Reading a nanobody against archaeal Gar1

The surface in question is a patch of Gar1, an H/ACA RNA-protein complex protein from a Methanomicrobia archaeon. It is greasy and aromatic across much of its width, with L15, I20, F51, P53 and Y58, and it has polar or charged points at H13, N16, Q18, Y48 and D49. The binder is a nanobody that covers this patch with its three CDR loops and the framework residue W47. Both chains are numbered sequentially from their first residue, not by an antibody scheme.

Target, Gar1: MATKGKRLGTVLHVLNDQVIVRSGKLNIKRVLNATVVTAEKQQIGTVYDVFGPVGHPYVSIKVFASVKREELPQMTVFLR

Starting binder: EVQLVESGGGLVQAGGSLRLSCVASGITLSGSILAWYRQPPGNERDWVATIIGSLPLYADSVKGRFTVSRDNAKNTLYLQMNSLEPEDTATYYCWDTLHRIWGQGTLVTVSS

Predicted structure:
Amino acid sequence: MATKGKRLGTVLHVLNDQVIVRSGKLNIKRVLNATVVTAEKQQIGTVYDVFGPVGHPYVSIKVFASVKREELPQMTVFLR
Amino acid sequence: EVQLVESGGGLVQAGGSLRLSCVASGITLSGSILAWYRQPPGNERDWVATIIGSLPLYADSVKGRFTVSRDNAKNTLYLQMNSLEPEDTATYYCWDTLHRIWGQGTLVTVSS
């Protein structure tokens, strides 16, 4: 097992420098400000906000300026 | 000087409607992810709705009854609340994700 990252979810929507992911249950305090990566472990940004239902929250990620945001929709992303 | 101000709350009977407004000053709401939260008496603040660009998302308890919208020209976020129930009684707050600013809240009381 080469990777240890936890699956966060799939990118639902992109707005400016923020990306929205529909996720499963999260410990909100532990995930805020966590680094988010692709399956290839490319860092894409940090968890900025968590909202929605407790069992399937939405997560906003503030994306680093270097990231090609148009490639993110439908991509699965992970907590580092 | 930077603030969000909610208005439109009040006392309403079950089955009634209210429209809440959240007017921003000192910042521009366009380009932000905007939300409504509510805090029932004696409880924690609960998510109600979020608008992402033109995409609305709703808590299950309000789907079909509440509509979130924005008017960028008026720098205002709205929440249309129809078919109100006593369980909707709460102080309603607007939240601007980009600027991390809460409004002061507007009280909605729904009587049976």

Structures and verdicts alike are computed here, and nothing has been measured at the bench. Each mutant is built on the best design so far and replaces it only if its predicted binding is better.

1. Problem: What happens to affinity for the target when G31D and L57P are introduced into the binder? Solution: Affinity is predicted to fall, and the starting design stays. G31, in CDR1, makes a backbone H-bond to the target's N16, while L57, in CDR2, rests on the target's Y58. The mutant has no reliable modelled pose, so its new contacts can't be read. Proline offers less nonpolar surface than leucine, which may weaken the hold on Y58, but the two edits can't be separated.

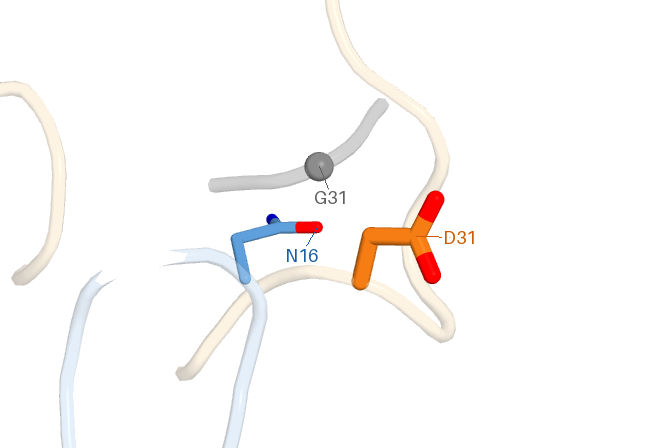
Close-up of G31D near the target's N16, with the old side chain gray, the new one orange and the target blue. These views use one predicted model apiece and draw its polar contacts as dashes; the text follows the consensus of the predictions, so the two can differ.

2. Problem: Give me a call on I33W with L98T: keep, cut, or indifferent? Solution: Cut; binding is predicted to worsen. I33, in CDR1, sits against the target's L15, Q18 and I20, and L98, in CDR3, gives a backbone H-bond to Y48. Again the model settles on no dependable placement. Tryptophan is much larger than isoleucine and may not fit, though L98T could share the blame.

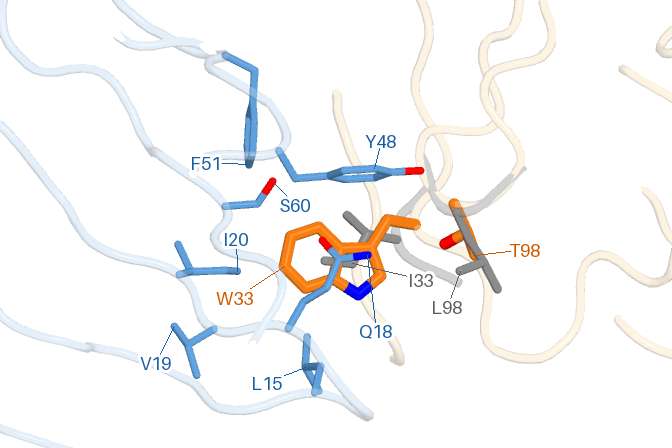
Close-up of I33W and L98T with the target's L15, Q18, V19, I20, Y48, F51 and S60.

3. Problem: I'm planning to introduce P56I and L98K. What happens to binding? Solution: Binding is predicted to increase by a large margin, and both edits are carried forward. Neither new side chain explains this directly: I56, in CDR2, touches nothing steadily, as P56 did before it, and K98 only grazes Y48 where L98 had a backbone H-bond. The whole pose shifts instead. I33 gains Y48 but leaves L15 and I20, W47 gains Y58, I52 gains F51, and G31 loses its bond to N16. Closer contact with the target's aromatic residues may be what helps.

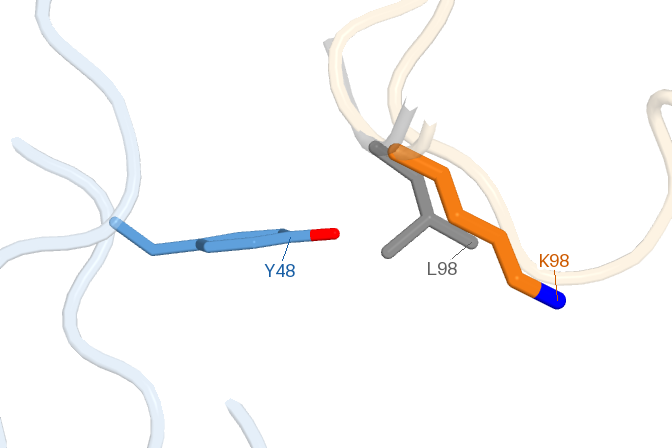
Close-up of L98K with the target's Y48, the old binder laid onto the new pose.

4. Problem: What happens to affinity for the target when L55Y and L57K are introduced into the binder? Solution: Affinity is predicted to fall sharply, so both edits are dropped. In CDR2 of the best design so far, L55 lies on the target's H13 and L15, and L57 on F51 and Y58. The mutant's pose is too uncertain to show what replaces them. Lysine's charge is probably a poor match for the ring faces L57 covers, but L55Y may also contribute.

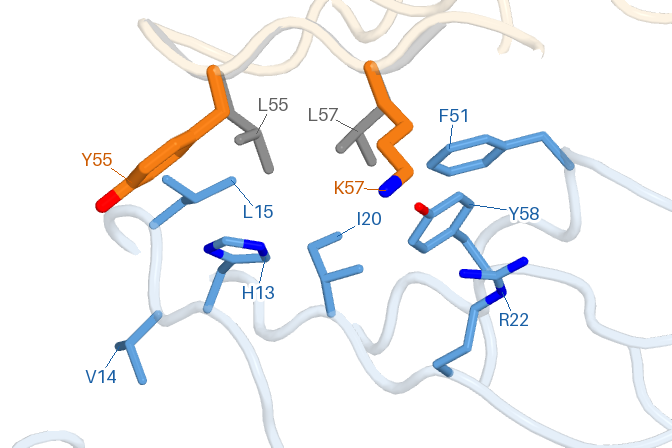
Close-up of L55Y and L57K with the target's H13, V14, L15, I20, R22, F51 and Y58, the mutant laid onto the earlier pose.

5. Problem: Give me a call on I52D with T97V: keep, cut, or indifferent? Solution: Cut; binding is predicted to worsen greatly. I52, in CDR2, nestles against the target's L15, I20 and F51. T97, in CDR3, touches Y48 and D49 and also H-bonds to D49. No trustworthy pose emerges for the mutant. Placing aspartate's negative charge on a nonpolar patch is the likely trouble, though valine also gives up threonine's hydroxyl.

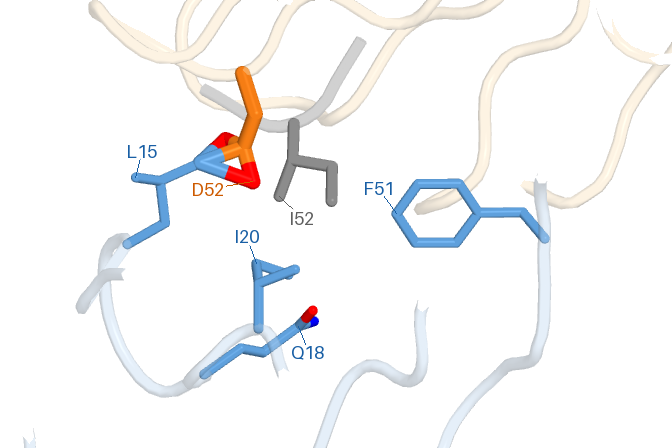
Close-up of I52D with the target's L15, Q18, I20 and F51.

6. Problem: I'm planning to introduce I52M and L57N. What happens to binding? Solution: Binding is predicted to decrease severely, and the best design so far stands. I52 covers L15, I20 and F51, and L57 covers F51 and Y58. Where the new side chains would go is left unresolved. Methionine is still nonpolar, so polar asparagine beside two aromatic rings looks the likelier problem, but the pair was not split.

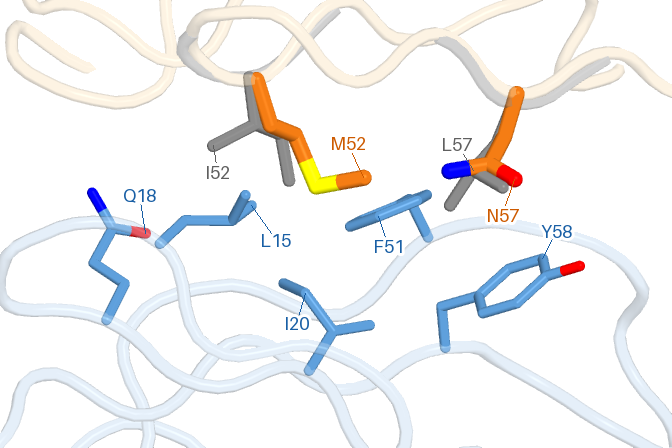
Close-up of I52M and L57N with the target's L15, Q18, I20, F51 and Y58, the mutant laid onto the earlier pose.

7. Problem: What happens to affinity for the target when T50A and L55F are introduced into the binder? Solution: Affinity is predicted to fall a long way, and neither edit is kept. This time the contacts can be read. A50, in CDR2, still meets the target's F51 as T50 did, while F55 keeps H13 but trades L15 for L12. W95 gains an H-bond to D49 and K98 a backbone H-bond to Y48. Against that, I33 leaves Y48, W47 leaves Y58, and T97 loses its H-bond to D49. Phenylalanine's extra bulk may push the loop out of its better seat.

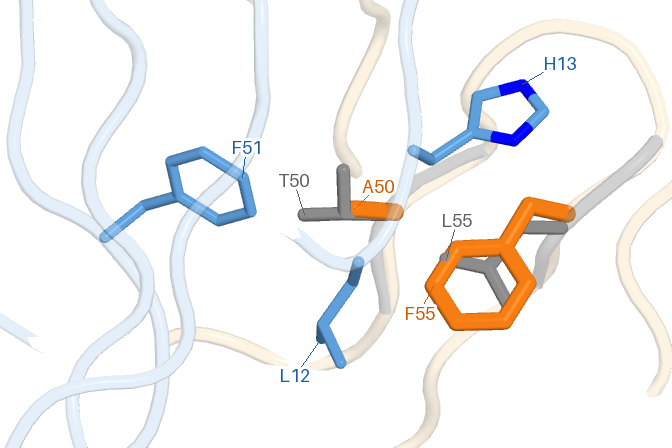
Close-up of L55F and T50A with the target's L12, H13 and F51, the old binder laid onto the new pose.

8. Problem: Give me a call on L55G with L57T: keep, cut, or indifferent? Solution: Cut; binding is predicted to worsen drastically. L55 and L57 together cover H13, L15, F51 and Y58 on the target. With both replaced, the model can't place the binder with any assurance. Glycine and threonine supply far less nonpolar surface than two leucines, which probably accounts for the loss.

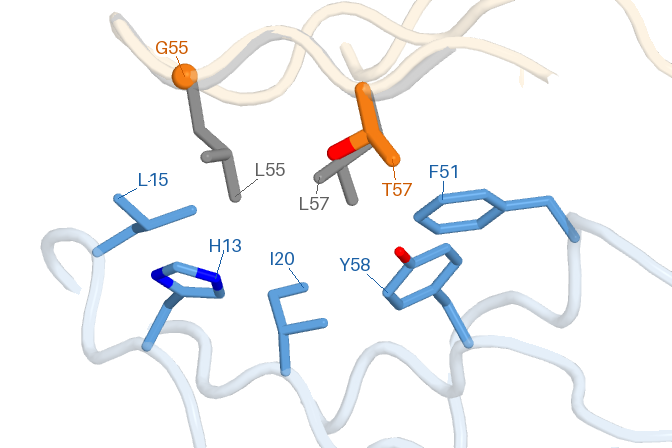
Close-up of L57T and L55G with the target's H13, L15, I20, F51 and Y58, the mutant laid onto the earlier pose.

9. Problem: I'm planning to introduce L57G and K98R. What happens to binding? Solution: Binding is predicted to decrease heavily, so the best design so far is unchanged. L57 holds F51 and Y58; K98 makes only slight contact with Y48. The mutant's own contacts remain unknown for want of a firm pose. K98R keeps the positive charge, so the loss of leucine's side chain at 57 is the more probable cause, though not an isolated one.

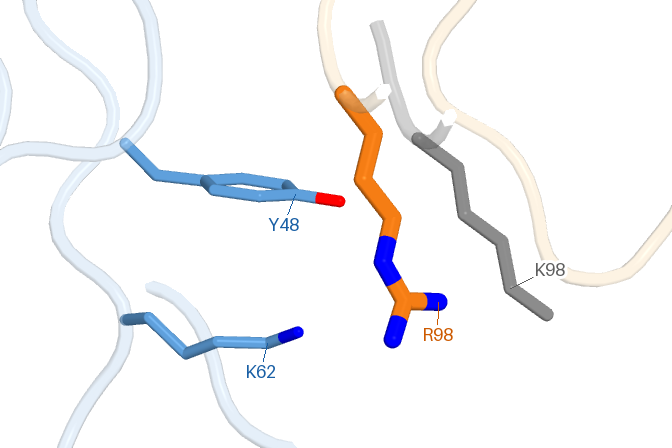
Close-up of K98R with the target's Y48 and K62, the mutant laid onto the earlier pose.

10. Problem: What happens to affinity for the target when T50F and K98I are introduced into the binder? Solution: Affinity is predicted to drop steeply, and both edits are left behind. T50 is a small side chain set against the target's F51, and K98 lies at the edge of Y48. No pose of the mutant is firm enough to interpret. Phenylalanine is much larger than threonine and may crowd this spot, but K98I can't be cleared.

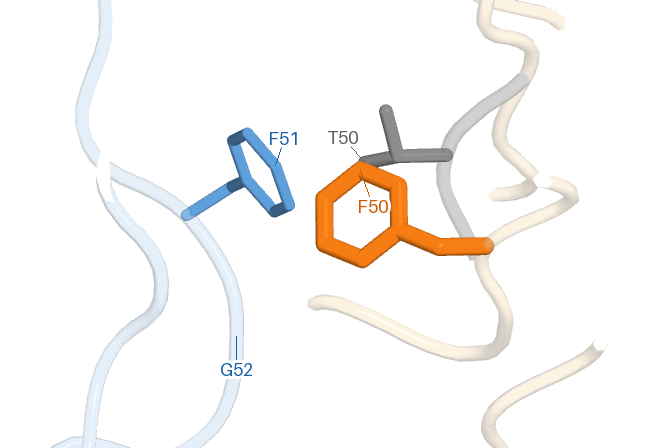
Close-up of T50F with the target's F51 and G52.

11. Problem: Give me a call on I33R with T97H: keep, cut, or indifferent? Solution: Cut; binding is predicted to worsen. I33 touches Q18 and Y48. R33 instead H-bonds to Q18 and S60 and forms a salt bridge with D49. H97 still lies against Y48 and D49, but without T97's H-bond to D49, and R100 loses its H-bond to the backbone of Y48. The new polar bonds apparently don't repay what is given up, so counting them alone would mislead.

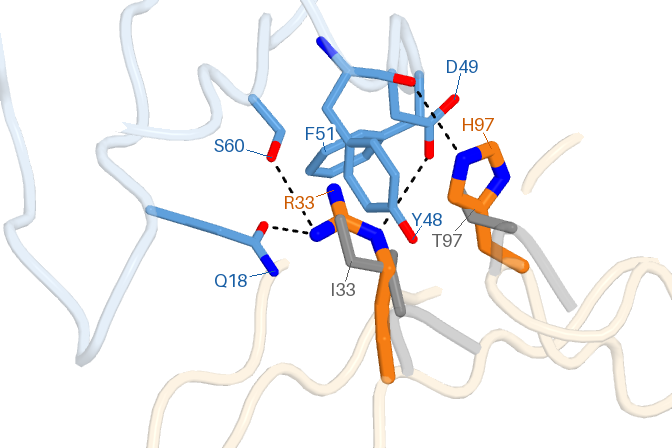
Close-up of I33R and T97H with the target's Q18, Y48, D49, F51 and S60.

12. Problem: I'm planning to introduce L55F and K98N. What happens to binding? Solution: Binding is predicted to decrease, and neither edit goes forward. F55 again swaps L15 for L12 while keeping H13. N98 H-bonds to Q18 and adds a backbone H-bond to Y48; G31 regains its backbone bond to N16, and I52 both touches H13 and bonds to it through its backbone. The losses are I33 on Y48, I52 on F51, and the T97 bond to D49. Giving up nonpolar contact with F51 may outweigh the added H-bonds.

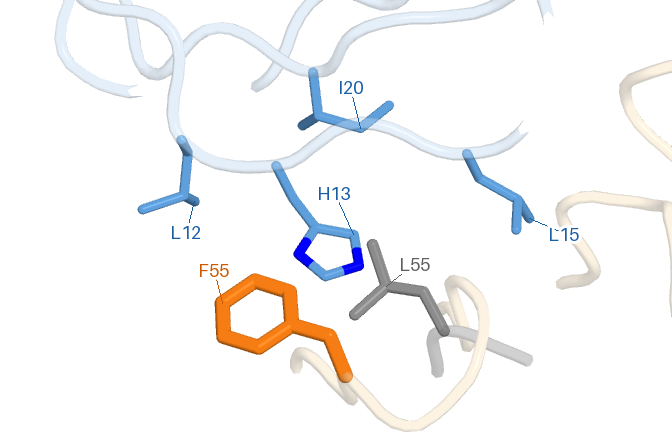
Close-up of L55F with the target's L12, H13, L15 and I20.

13. Problem: What happens to affinity for the target when I33G and G53S are introduced into the binder? Solution: Affinity is predicted to rise, and both edits join the best design so far. The contacts don't explain why. G33 gives up I33's touch on Q18 and Y48, S53 in CDR2 meets the target no more steadily than G53 did, and I52 loses I20. At most, the result suggests that a large side chain at 33 is dispensable.

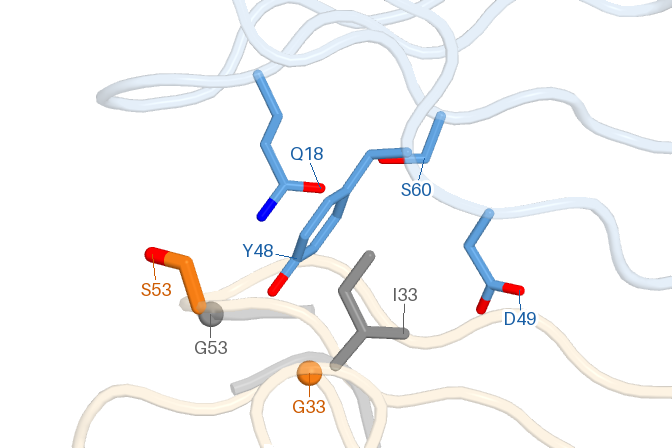
Close-up of I33G and G53S with the target's Q18, Y48, D49 and S60.

14. Problem: Give me a call on T50D with L57I: keep, cut, or indifferent? Solution: Cut; binding is predicted to worsen very markedly. Yet the listed contacts survive: D50 still meets F51, and I57 still covers F51 and Y58. Contact alone therefore doesn't account for the result. A negative charge held against a nonpolar ring is a plausible cost, with the changed shape at 57 a possible second one.

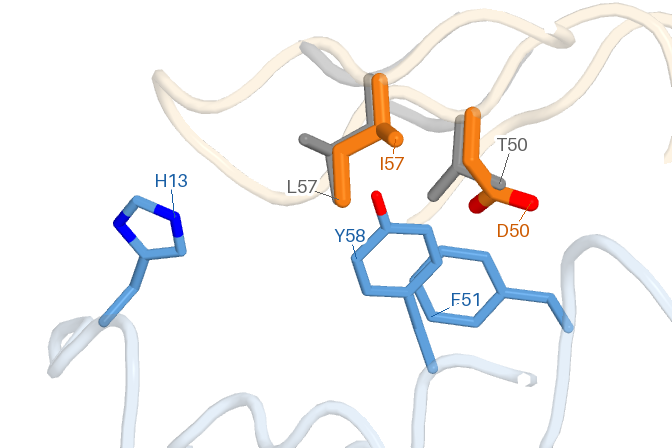
Close-up of L57I and T50D with the target's H13, F51 and Y58.

15. Problem: I'm planning to introduce T50M and K98Y. What happens to binding? Solution: Binding is predicted to decrease by a wide margin, and the best design so far holds. T50 sits on F51 and K98 brushes Y48. The mutant yields no pose worth reading in detail. Methionine is longer than threonine and may be too big beside F51, though K98Y also swaps a charged chain for an aromatic one.

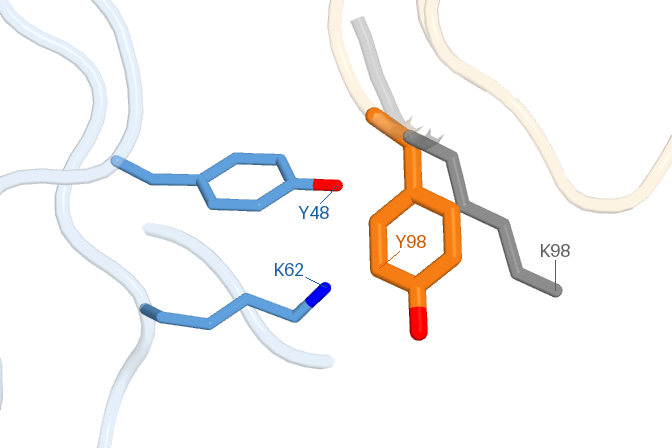
Close-up of K98Y with the target's Y48 and K62, the mutant laid onto the earlier pose.

16. Problem: What happens to affinity for the target when T97K and H99N are introduced into the binder? Solution: Affinity is predicted to rise, and both edits are kept. T97 touched Y48 and D49 and H-bonded to D49. K97 keeps the touch, forms a salt bridge with D49 and H-bonds to the backbone of Y48, while R100 loses its own bond to that backbone. S32 gains a backbone H-bond to Q18. N99, like H99, has no steady contact. Lysine's positive charge facing an acidic residue is the likely benefit.

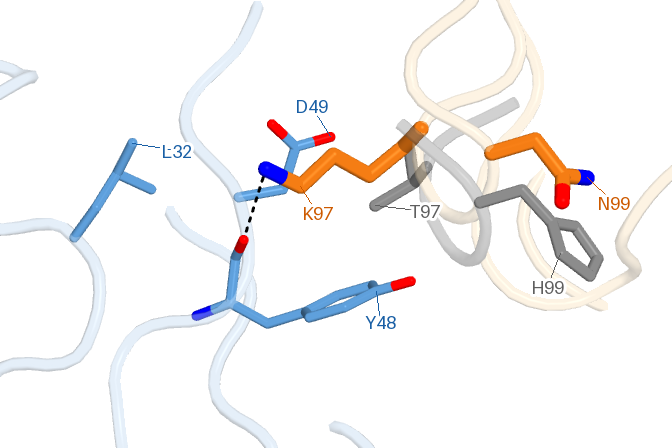
Close-up of T97K and H99N with the target's L32, Y48 and D49.

This last mutant is the overall best, predicted to bind far better than the starting design. It carries I33G, G53S, P56I, T97K, L98K and H99N.

Final binder: EVQLVESGGGLVQAGGSLRLSCVASGITLSGSGLAWYRQPPGNERDWVATIISSLILYADSVKGRFTVSRDNAKNTLYLQMNSLEPEDTATYYCWDKKNRIWGQGTLVTVSS

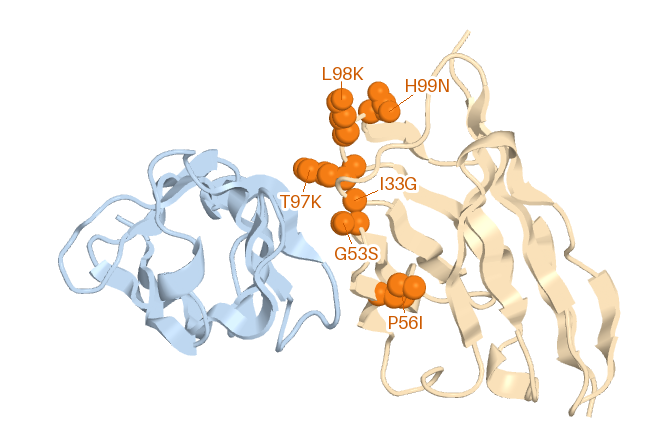
The whole final complex, target pale blue and binder pale orange, with the side chains that differ from the start as orange spheres.

What does this patch of Gar1 want from a binder? The predictions favor a nonpolar CDR2: I52 on L15 and F51, L55 on H13 and L15, and L57 on F51 and Y58, with W47 alongside on F51, G52, P53 and Y58. Every replacement tried at 52, 55 or 57 came out worse, including nonpolar ones, but always with a second edit. T50 looks best left as a small, uncharged threonine against F51, with the same caution. In CDR1, S32 bonds to Q18 and Y48, and glycine at 33 is favored over the bulkier residues tried. In CDR3, a positive side chain at 97 suits D49. Lysine at 98 came in with a large gain and no later substitute did better, though its own contact is slight. The things to avoid are charge or lost nonpolar surface in CDR2, extra bulk at 50 or 55, and trading greasy contacts for a longer tally of H-bonds.